# Editing a nanobody against a bacterial DUF1292 protein

Target, a bacterial DUF1292 domain-containing protein: MTNAQITIGGKEVEIVYATAMTSGYGHKKVTVELMYDGNRKSFYATTNCMPAYDAANDLEGQEKYVAFYDLIDSKIEDEVAEWLEAL

Starting nanobody (both chains are numbered sequentially): QVQLVESGGGLVQAGGSLKVSCAASGRTGIIYAMAWFRQAPGKEREFVSGIRITGITDYADSVKGRFTISRDNTKNTVSLQMDSLKPEDTAVYYCAARNRYSRDISDEEDYEYWGQGTQVTVSS

Predicted complex (target, then binder):
Amino acid sequence: MTNAQITIGGKEVEIVYATAMTSGYGHKKVTVELMYDGNRKSFYATTNCMPAYDAANDLEGQEKYVAFYDLIDSKIEDEVAEWLEAL
Amino acid sequence: QVQLVESGGGLVQAGGSLKVSCAASGRTGIIYAMAWFRQAPGKEREFVSGIRITGITDYADSVKGRFTISRDNTKNTVSLQMDSLKPEDTAVYYCAARNRYSRDISDEEDYEYWGQGTQVTVSS
Repeated sequence: MTNAQITIGGKEVEIVYATAMTSGYGHKKVTVELMYDGNRKSFYATTNCMPAYDAANDLEGQEKYVAFYDLIDSKIEDEVAEWLEAL
Repeated sequence: QVQLVESGGGLVQAGGSLKVSCAASGRTGIIYAMAWFRQAPGKEREFVSGIRITGITDYADSVKGRFTISRDNTKNTVSLQMDSLKPEDTAVYYCAARNRYSRDISDEEDYEYWGQGTQVTVSS
């Protein structure tokens, strides 16, 4: 069984871990840990889109990891791209 | 290993409405997004609408406000409600699905599974 994988800039990146916690009224802090070529790094952002968060939180396993990544992708995309380019 | 079956196409008068549906079956795995594309005669296939695993939707500008995509959480089924139809909407409508996450759900190159298409014809 492989971990959740996503494609970023032509690279296949693994989502090793994703979680969320309450970060104030109506906000969730979502954290994802990505791995590429043996290198790991965590990224996080907040979301206030509660219907999408609730849908993601109802998923399990690898689907949940990808759904959590989807919630914050647009907010961390530059940081992730910079990290991947530095490797 | 995923089969997509469209239904609900047909002939409708301009200004009318039509609903097309698509069901995914077989060994589906994780379906991260489902979408509708369409191709009119002599034109390139174009994105119509998509829906992500989170329920977040997107629409081509030409159909915003007229079309509504929805997904049945329990059945891997997606539907497209098409209102205020115009002759320009005449096309073969294809359902697509993918097992991989990608940021952009409007790019047909990211979809691994495709239905055979259903004809929608809008008469003037």

Every structure and outcome here is a computed prediction, and no affinity has been measured.

## 1. Y101M

What is the predicted verdict on Y101M against the template, the best design so far and here the starting nanobody: tighter, looser or the same? Looser.

The binder's Tyr101, in CDR3, rests against the target's strand residue Ile6 and helical residues Val66, Tyr69 and Asp70, and it hydrogen-bonds to Asp70 and Asp73. With methionine, the model finds no reliable placement for the binder, so there are no new contacts to inspect. Methionine keeps some nonpolar bulk but lacks both the flat ring and the hydroxyl, and either loss could matter. The template keeps Tyr101.

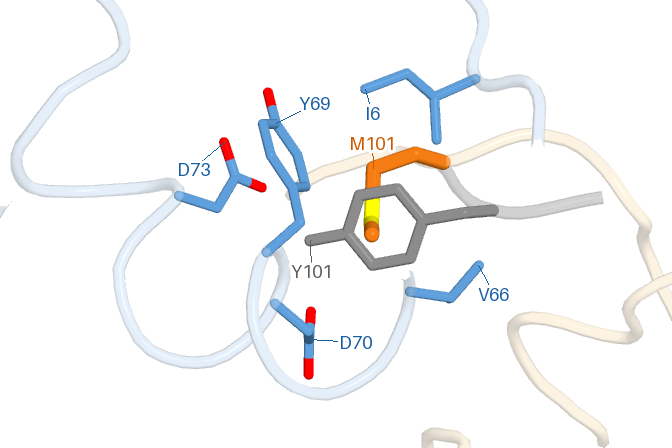
Y101M is shown with the old side chain in gray, the new one in orange, and the target's Ile6, Val66, Tyr69, Asp70 and Asp73 in blue. The close-ups each come from a single predicted structure, whose polar contacts are dashed; the description keeps to bonds found in a majority of the models.

## 2. Y101F

If Y101F were the only difference from the template, would predicted binding remain the same? No, it would decrease.

Phenylalanine is tyrosine without the hydroxyl, so this design asks whether the ring is enough. Apparently it is not, as the binder's position is again uncertain. The likely reason is that the hydroxyl supplies the hydrogen bonds to the target's Asp70 and Asp73, whose carboxylates a bare ring cannot satisfy. The edit is dropped.

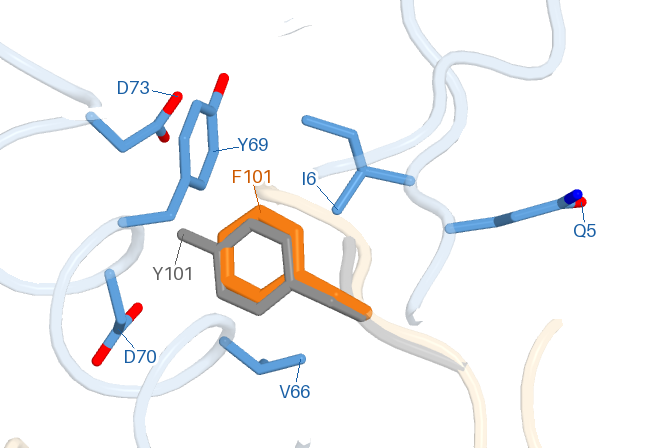
Y101F is shown with the target's Gln5, Ile6, Val66, Tyr69, Asp70 and Asp73.

## 3. Y32W

Is the Y32W design predicted to bind the target more tightly than the template does? Yes, much more tightly.

In CDR1, the binder's Tyr32 touches only the target's Val66. Tryptophan keeps that contact and extends to Asp70, one helical turn along, so its larger ring system probably covers this stretch of helix better. The design gains even though the binder's Arg52 loses its salt bridge to Asp70 and its Thr54 loses a hydrogen bond to the same residue. A good fit can evidently outweigh individual polar links. Y32W enters the template.

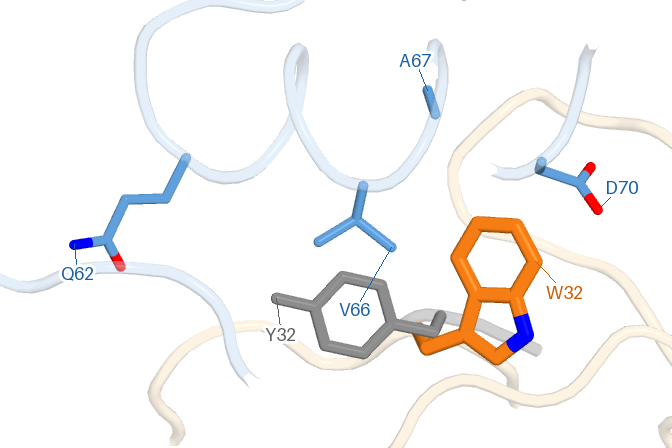
Y32W is shown with the target's Gln62, Val66, Ala67 and Asp70.

## 4. R52L

Is the R52L design expected to bind the target less well than the template? Yes, far less well.

The binder's Arg52, in CDR2, now only grazes the target's Asp70, yet with leucine there the complex cannot be modelled with any certainty. So faint a contact does not explain so large a loss. Arginine's positive charge may still favor this acidic face without a steady salt bridge, or the side chain may support the binder's own loops. Arg52 stays.

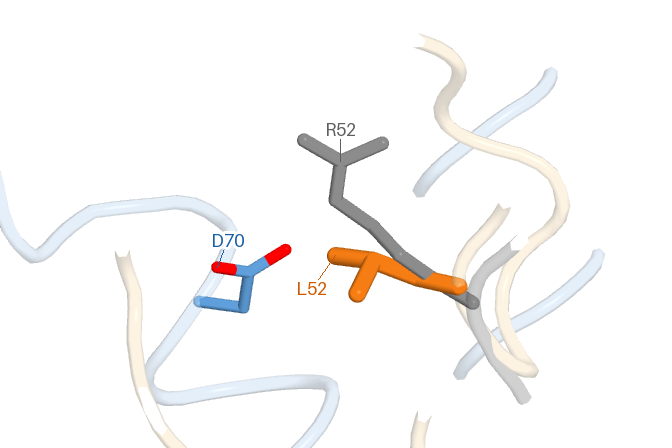
R52L is shown with the target's Asp70.

## 5. Y101N

Is the Y101N design predicted to be worse at binding the target than the template? Yes, it is much worse.

The binder's Tyr101 now lies against the target's Ile6, Val66, Tyr69, Asp70 and Asp73, still hydrogen-bonding to both aspartates. Asparagine leaves the binder without a dependable docking position. Its amide can donate hydrogen bonds, but it is probably too short to deliver them where tyrosine does, and it offers little nonpolar surface. Polarity alone seems insufficient, and the edit is discarded.

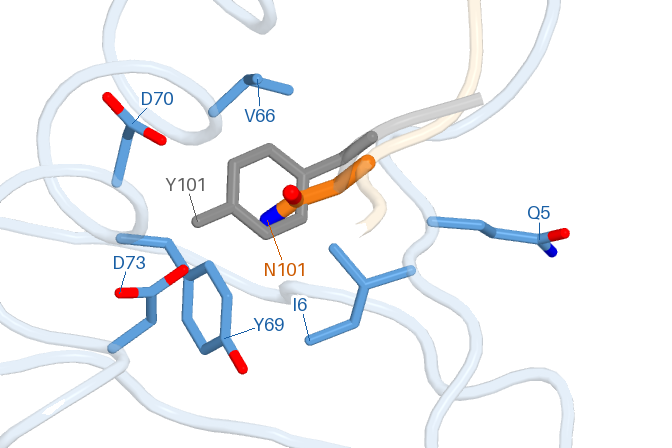
Y101N is shown with the target's Gln5, Ile6, Val66, Tyr69, Asp70 and Asp73.

## 6. Y101L

What is the computed verdict on Y101L: tighter, looser or the same binding? Much looser.

Leucine could in principle suit the target's Ile6 and Val66, but it has nothing to offer Asp70 and Asp73, and no convincing complex emerges. Taken with methionine, phenylalanine and asparagine, this suggests that the binder's position 101 needs a broad ring and a hydrogen-bond donor at its tip together. The template retains tyrosine.

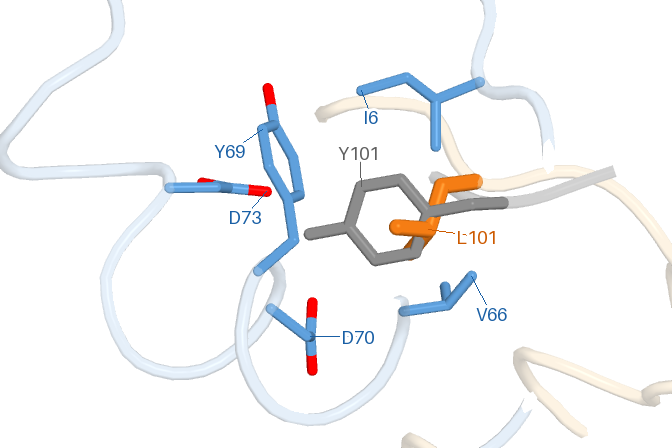
Y101L is shown with the target's Ile6, Val66, Tyr69, Asp70 and Asp73.

## 7. T54R

If T54R were the only change to the template, would modelled binding remain the same? No, it would decrease sharply.

The binder's Thr54, in CDR2, only skims the target's Ala55, Ala56, Leu59 and Ala67. With arginine, the model cannot settle on how the proteins meet. A positive charge might look attractive with the target's Asp70 nearby, but the immediate neighbors are nonpolar. Pushing a charged group among them would plausibly cost more in lost hydration than it returns. The edit is not kept.

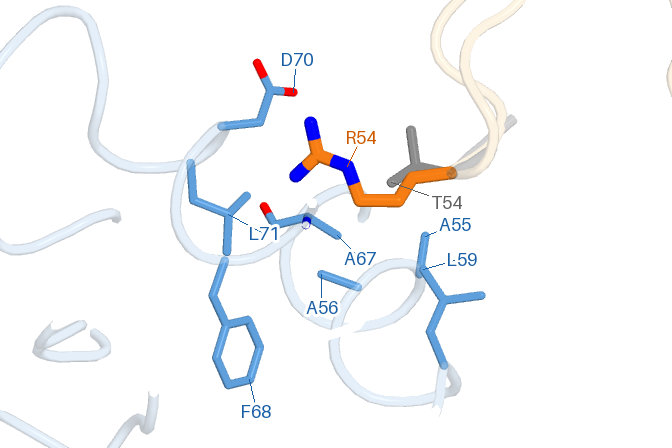
T54R is shown with the variant laid onto the template's pose, among the target's Ala55, Ala56, Leu59, Ala67, Phe68, Asp70 and Leu71.

## 8. I56L

Is the I56L design predicted to bind more tightly than the template does? No, about as tightly.

The binder's Ile56, in CDR2, sits against the target's helical Ala52. Leucine has the same size and nonpolar character but branches differently, and it makes only a glancing contact with that alanine. Since the outcome hardly moves, the exact fit here probably contributes little. The template keeps Ile56.

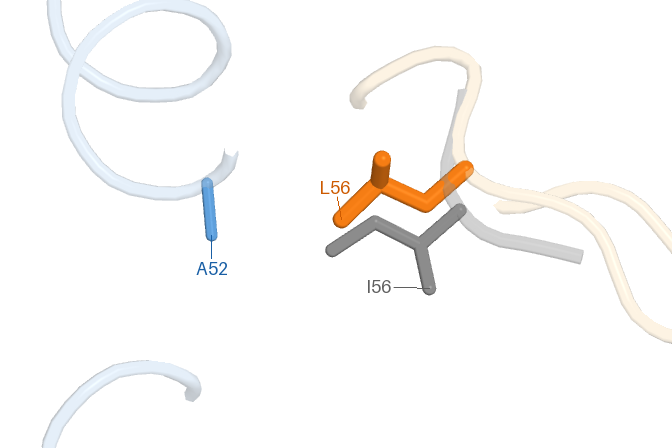
I56L is shown with the target's Ala52.

## 9. W32F

Is the W32F design expected to bind less well than the template? Yes, less well.

The binder's Trp32 spans the target's Val66 and Asp70, whereas phenylalanine touches only Asp70. The binder's Tyr101 also loses contact with Val66. In exchange, its Arg52 regains the salt bridge to Asp70 and its Ile53 meets the target's Ala67, but these gains do not compensate. As with tyrosine, a single ring appears to fill the site less well than tryptophan's fused pair. Trp32 remains.

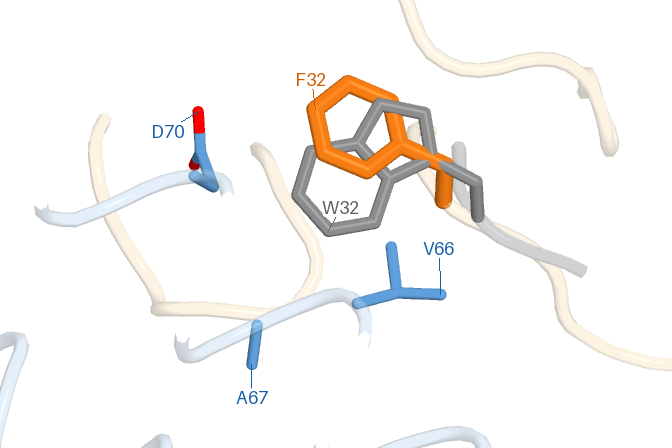
W32F is shown with the target's Val66, Ala67 and Asp70.

## 10. T54Y

Is the T54Y design predicted to be worse at binding than the template? No, it is far better.

Where the binder's threonine barely reaches the surface, tyrosine settles against the target's Ala52, Ala55, Ala56, Leu59, Ala67, Asp70 and Leu71, and hydrogen-bonds to Asp70. Elsewhere in the binder, Arg52 recovers its salt bridge to Asp70 and Arg103 comes to rest against the target's Asp73.

Small alanine side chains leave room for a ring, and the leucines provide nonpolar surface for it. The failure of arginine therefore probably reflects its charge or shape more than its size. Tyrosine brings uncharged bulk while still serving the aspartate. T54Y joins Y32W in the template.

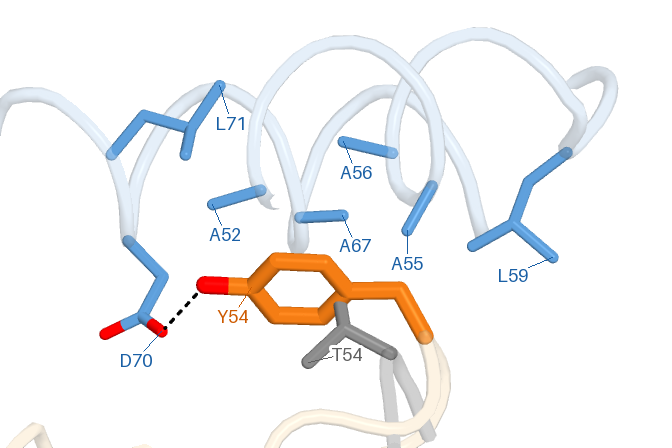
T54Y is shown with the target's Ala52, Ala55, Ala56, Leu59, Ala67, Asp70 and Leu71.

## 11. E112D

What is the predicted verdict on E112D: tighter, looser or the same binding? Looser.

The edit shortens an acidic side chain in the binder's CDR3 by one carbon. Neither glutamate nor aspartate makes lasting contact with the target, so the contacts do not account for the loss. An effect on the loop's shape is possible but unproven. The template keeps Glu112.

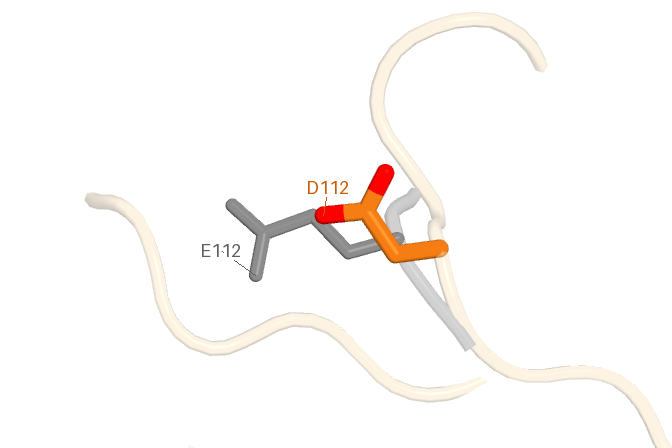
E112D is shown with no target residue close enough to be drawn.

## 12. W32F with Tyr54 present

If W32F were the only difference from the current template, would predicted binding remain the same? No, it would decrease greatly.

This time phenylalanine touches both of the target residues that tryptophan does, Val66 and Asp70. The binder's Ile53 gains contact with the target's Leu59, while its Tyr54 loses the target's Ala52. These small shifts do not readily explain the size of the drop. Touching the same residues need not mean covering them equally well, and the larger ring may also help seat the neighboring loops. Tryptophan is favored in both backgrounds and stays.

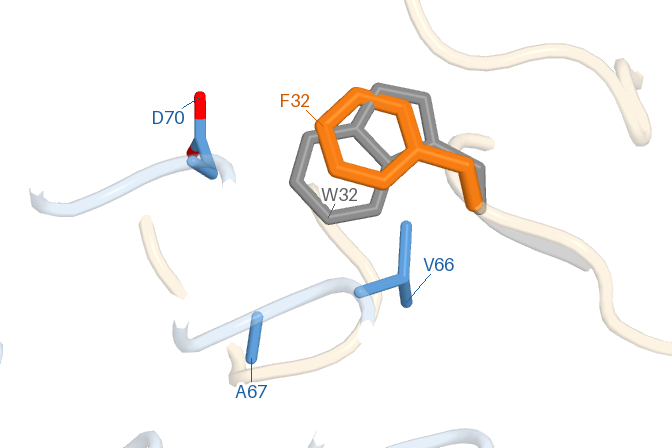
W32F in the Tyr54 background is shown with the target's Val66, Ala67 and Asp70.

## 13. S106T

Is the S106T design computed to bind more tightly than the template does? No, just about as tightly.

The binder's position 106, in CDR3, has no persistent contact with the target as either serine or threonine. Adding a methyl group while keeping the hydroxyl is a mild change, and the loop seems to tolerate it. With nothing gained, Ser106 is retained.

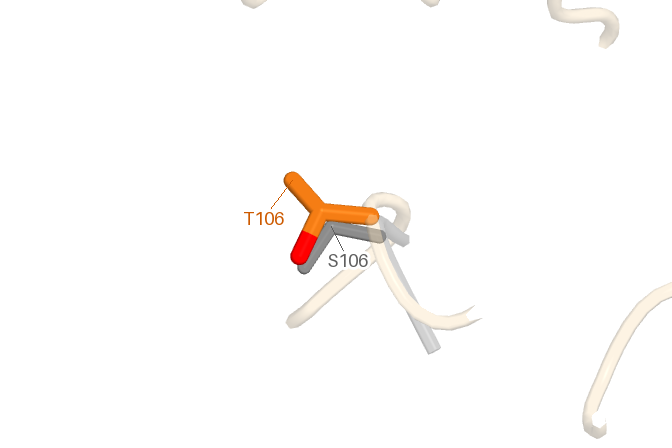
S106T is shown with no target residue near enough to be drawn.

## 14. Y101F with Trp32 and Tyr54 present

Is the Y101F design now expected to bind less well than the template? Yes, far less well.

The binder's Tyr101 still contacts the target's Ile6, Val66 and Tyr69 and hydrogen-bonds to Asp70 and Asp73. Removing its hydroxyl once more leaves no trustworthy model of the complex. The added contacts from Trp32 and Tyr54 do not rescue it, which strengthens the inference that these hydrogen bonds anchor the interface. The template is unchanged.

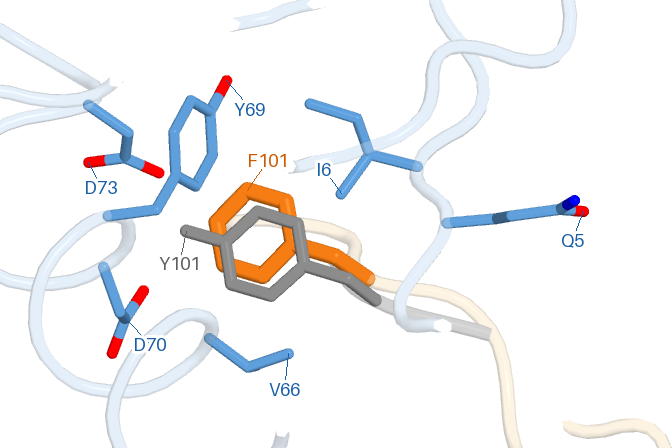
Y101F in the Trp32 and Tyr54 background is shown with the target's Gln5, Ile6, Val66, Tyr69, Asp70 and Asp73.

## 15. Y54S

Is the Y54S design predicted to be worse at binding than the template? Yes, it is much worse.

Serine at the binder's position 54 still hydrogen-bonds to the target's Asp70 and touches Asp70 and Leu71, but it gives up Ala52, Ala55, Ala56, Leu59 and Ala67. The rest of the interface shifts too. The binder's Ile30 picks up the target's Ala4 and Val66, and its Trp32 picks up Ile6, while its Ile56, Tyr101 and Arg103 lose their packing against Ala52, Val66 and Asp73, respectively.

Because a hydrogen bond to Asp70 survives, the benefit of tyrosine probably comes largely from its ring filling the nonpolar patch. Tyr54 stays.

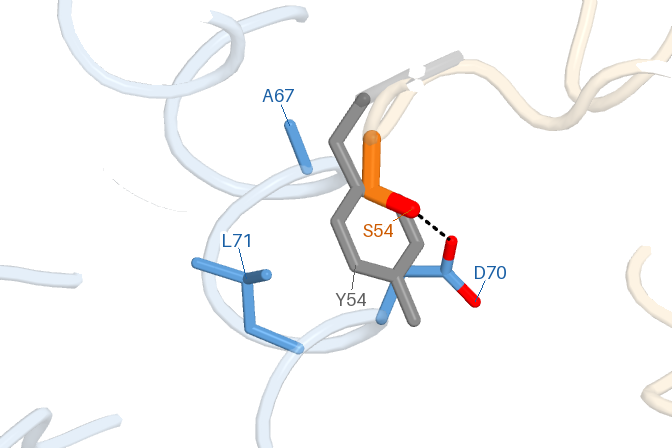
Y54S is shown with the template laid onto the new pose, beside the target's Ala67, Asp70 and Leu71.

## 16. R98L

What is the modelled verdict on R98L: tighter, looser or the same binding? Tighter.

The binder's position 98, at the base of CDR3, replaces a positive charge with a nonpolar side chain. Neither residue stays in touch with the target, so the contacts offer no explanation. Leucine might pack better within the binder and steady the loop that carries Tyr101, though this is conjecture. R98L is added to the template.

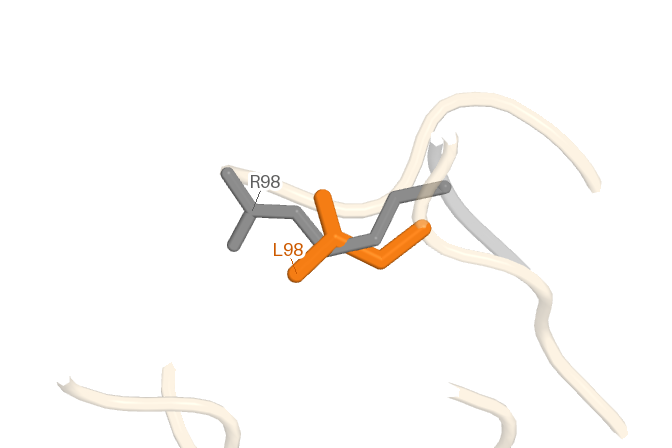
R98L is shown with no target residue lying close enough to be drawn.

## 17. R103Y

If R103Y were the only difference from the template, would predicted binding remain the same? No, it would fall steeply.

The binder's Arg103, in CDR3, lies against the target's Asp73 and Ser74 and forms salt bridges with Asp73 and Glu77. Tyrosine makes no sustained contact with the target. The binder's Ile30 also loses the target's Gln62, and its Tyr54 loses Ala52. The acidic pair, one helical turn apart, presumably calls for a long, positively charged partner that a neutral ring cannot replace. The edit is rejected.

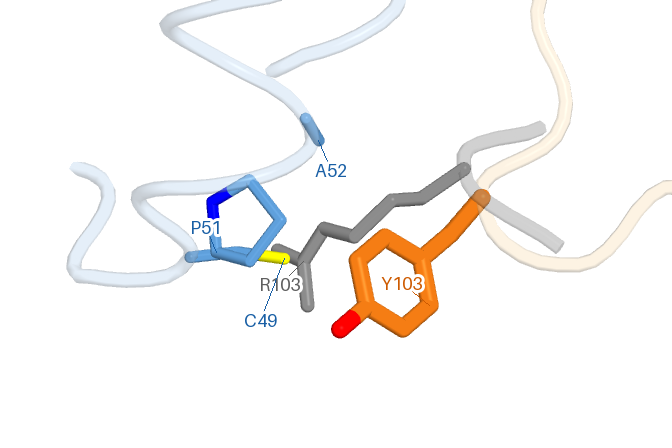
R103Y is shown with the template laid onto the new pose, near the target's Cys49, Pro51 and Ala52.

## What this target wants from a binder

The best design carries Y32W, T54Y and R98L. It is predicted to bind far better than the starting nanobody, and its interface is modelled with confidence.

Final sequence: QVQLVESGGGLVQAGGSLKVSCAASGRTGIIWAMAWFRQAPGKEREFVSGIRIYGITDYADSVKGRFTISRDNTKNTVSLQMDSLKPEDTAVYYCAALNRYSRDISDEEDYEYWGQGTQVTVSS

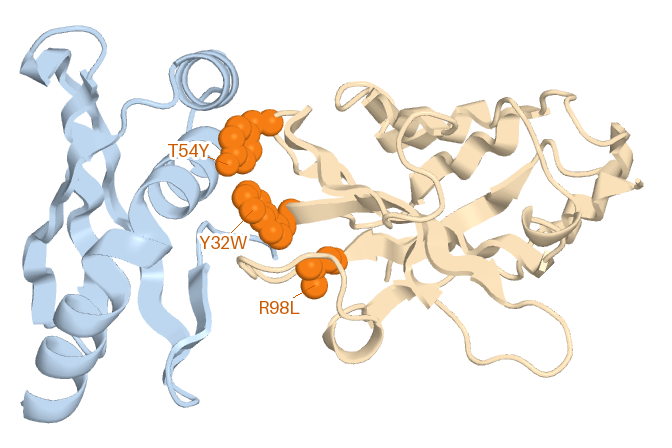
The final complex is shown with the target in pale blue, the binder in pale orange, and the side chains that differ from the start as orange spheres.

The predictions favor a binder that surrounds the target's Asp70 with aromatic and positively charged side chains. The binder's position 101 needs tyrosine, with a ring for the target's Ile6, Val66 and Tyr69 and a hydroxyl for Asp70 and Asp73. Position 54 also favors tyrosine, which fills the alanine- and leucine-lined patch, and position 32 favors tryptophan across Val66 and Asp70. Arginines at 52 and 103 pair with the target's Asp70 and with Asp73 and Glu77, respectively.

Around this core, the binder's Ile30 contacts the target's Met1, Gln62 and Glu63, its Ile53 meets Glu63, and the backbones of Ile30 and Asn99 hydrogen-bond to that of Met1, although no edit tests these positions. The binder's position 56 accepts isoleucine or leucine, and 106 accepts serine or threonine. Leu98 and Glu112 are preferred for reasons the contacts do not reveal.

The predictions argue against removing the ring or hydroxyl of the binder's Tyr101, shrinking Trp32, putting a small or positively charged residue at 54, or trading the arginine at 52 or 103 for an uncharged side chain.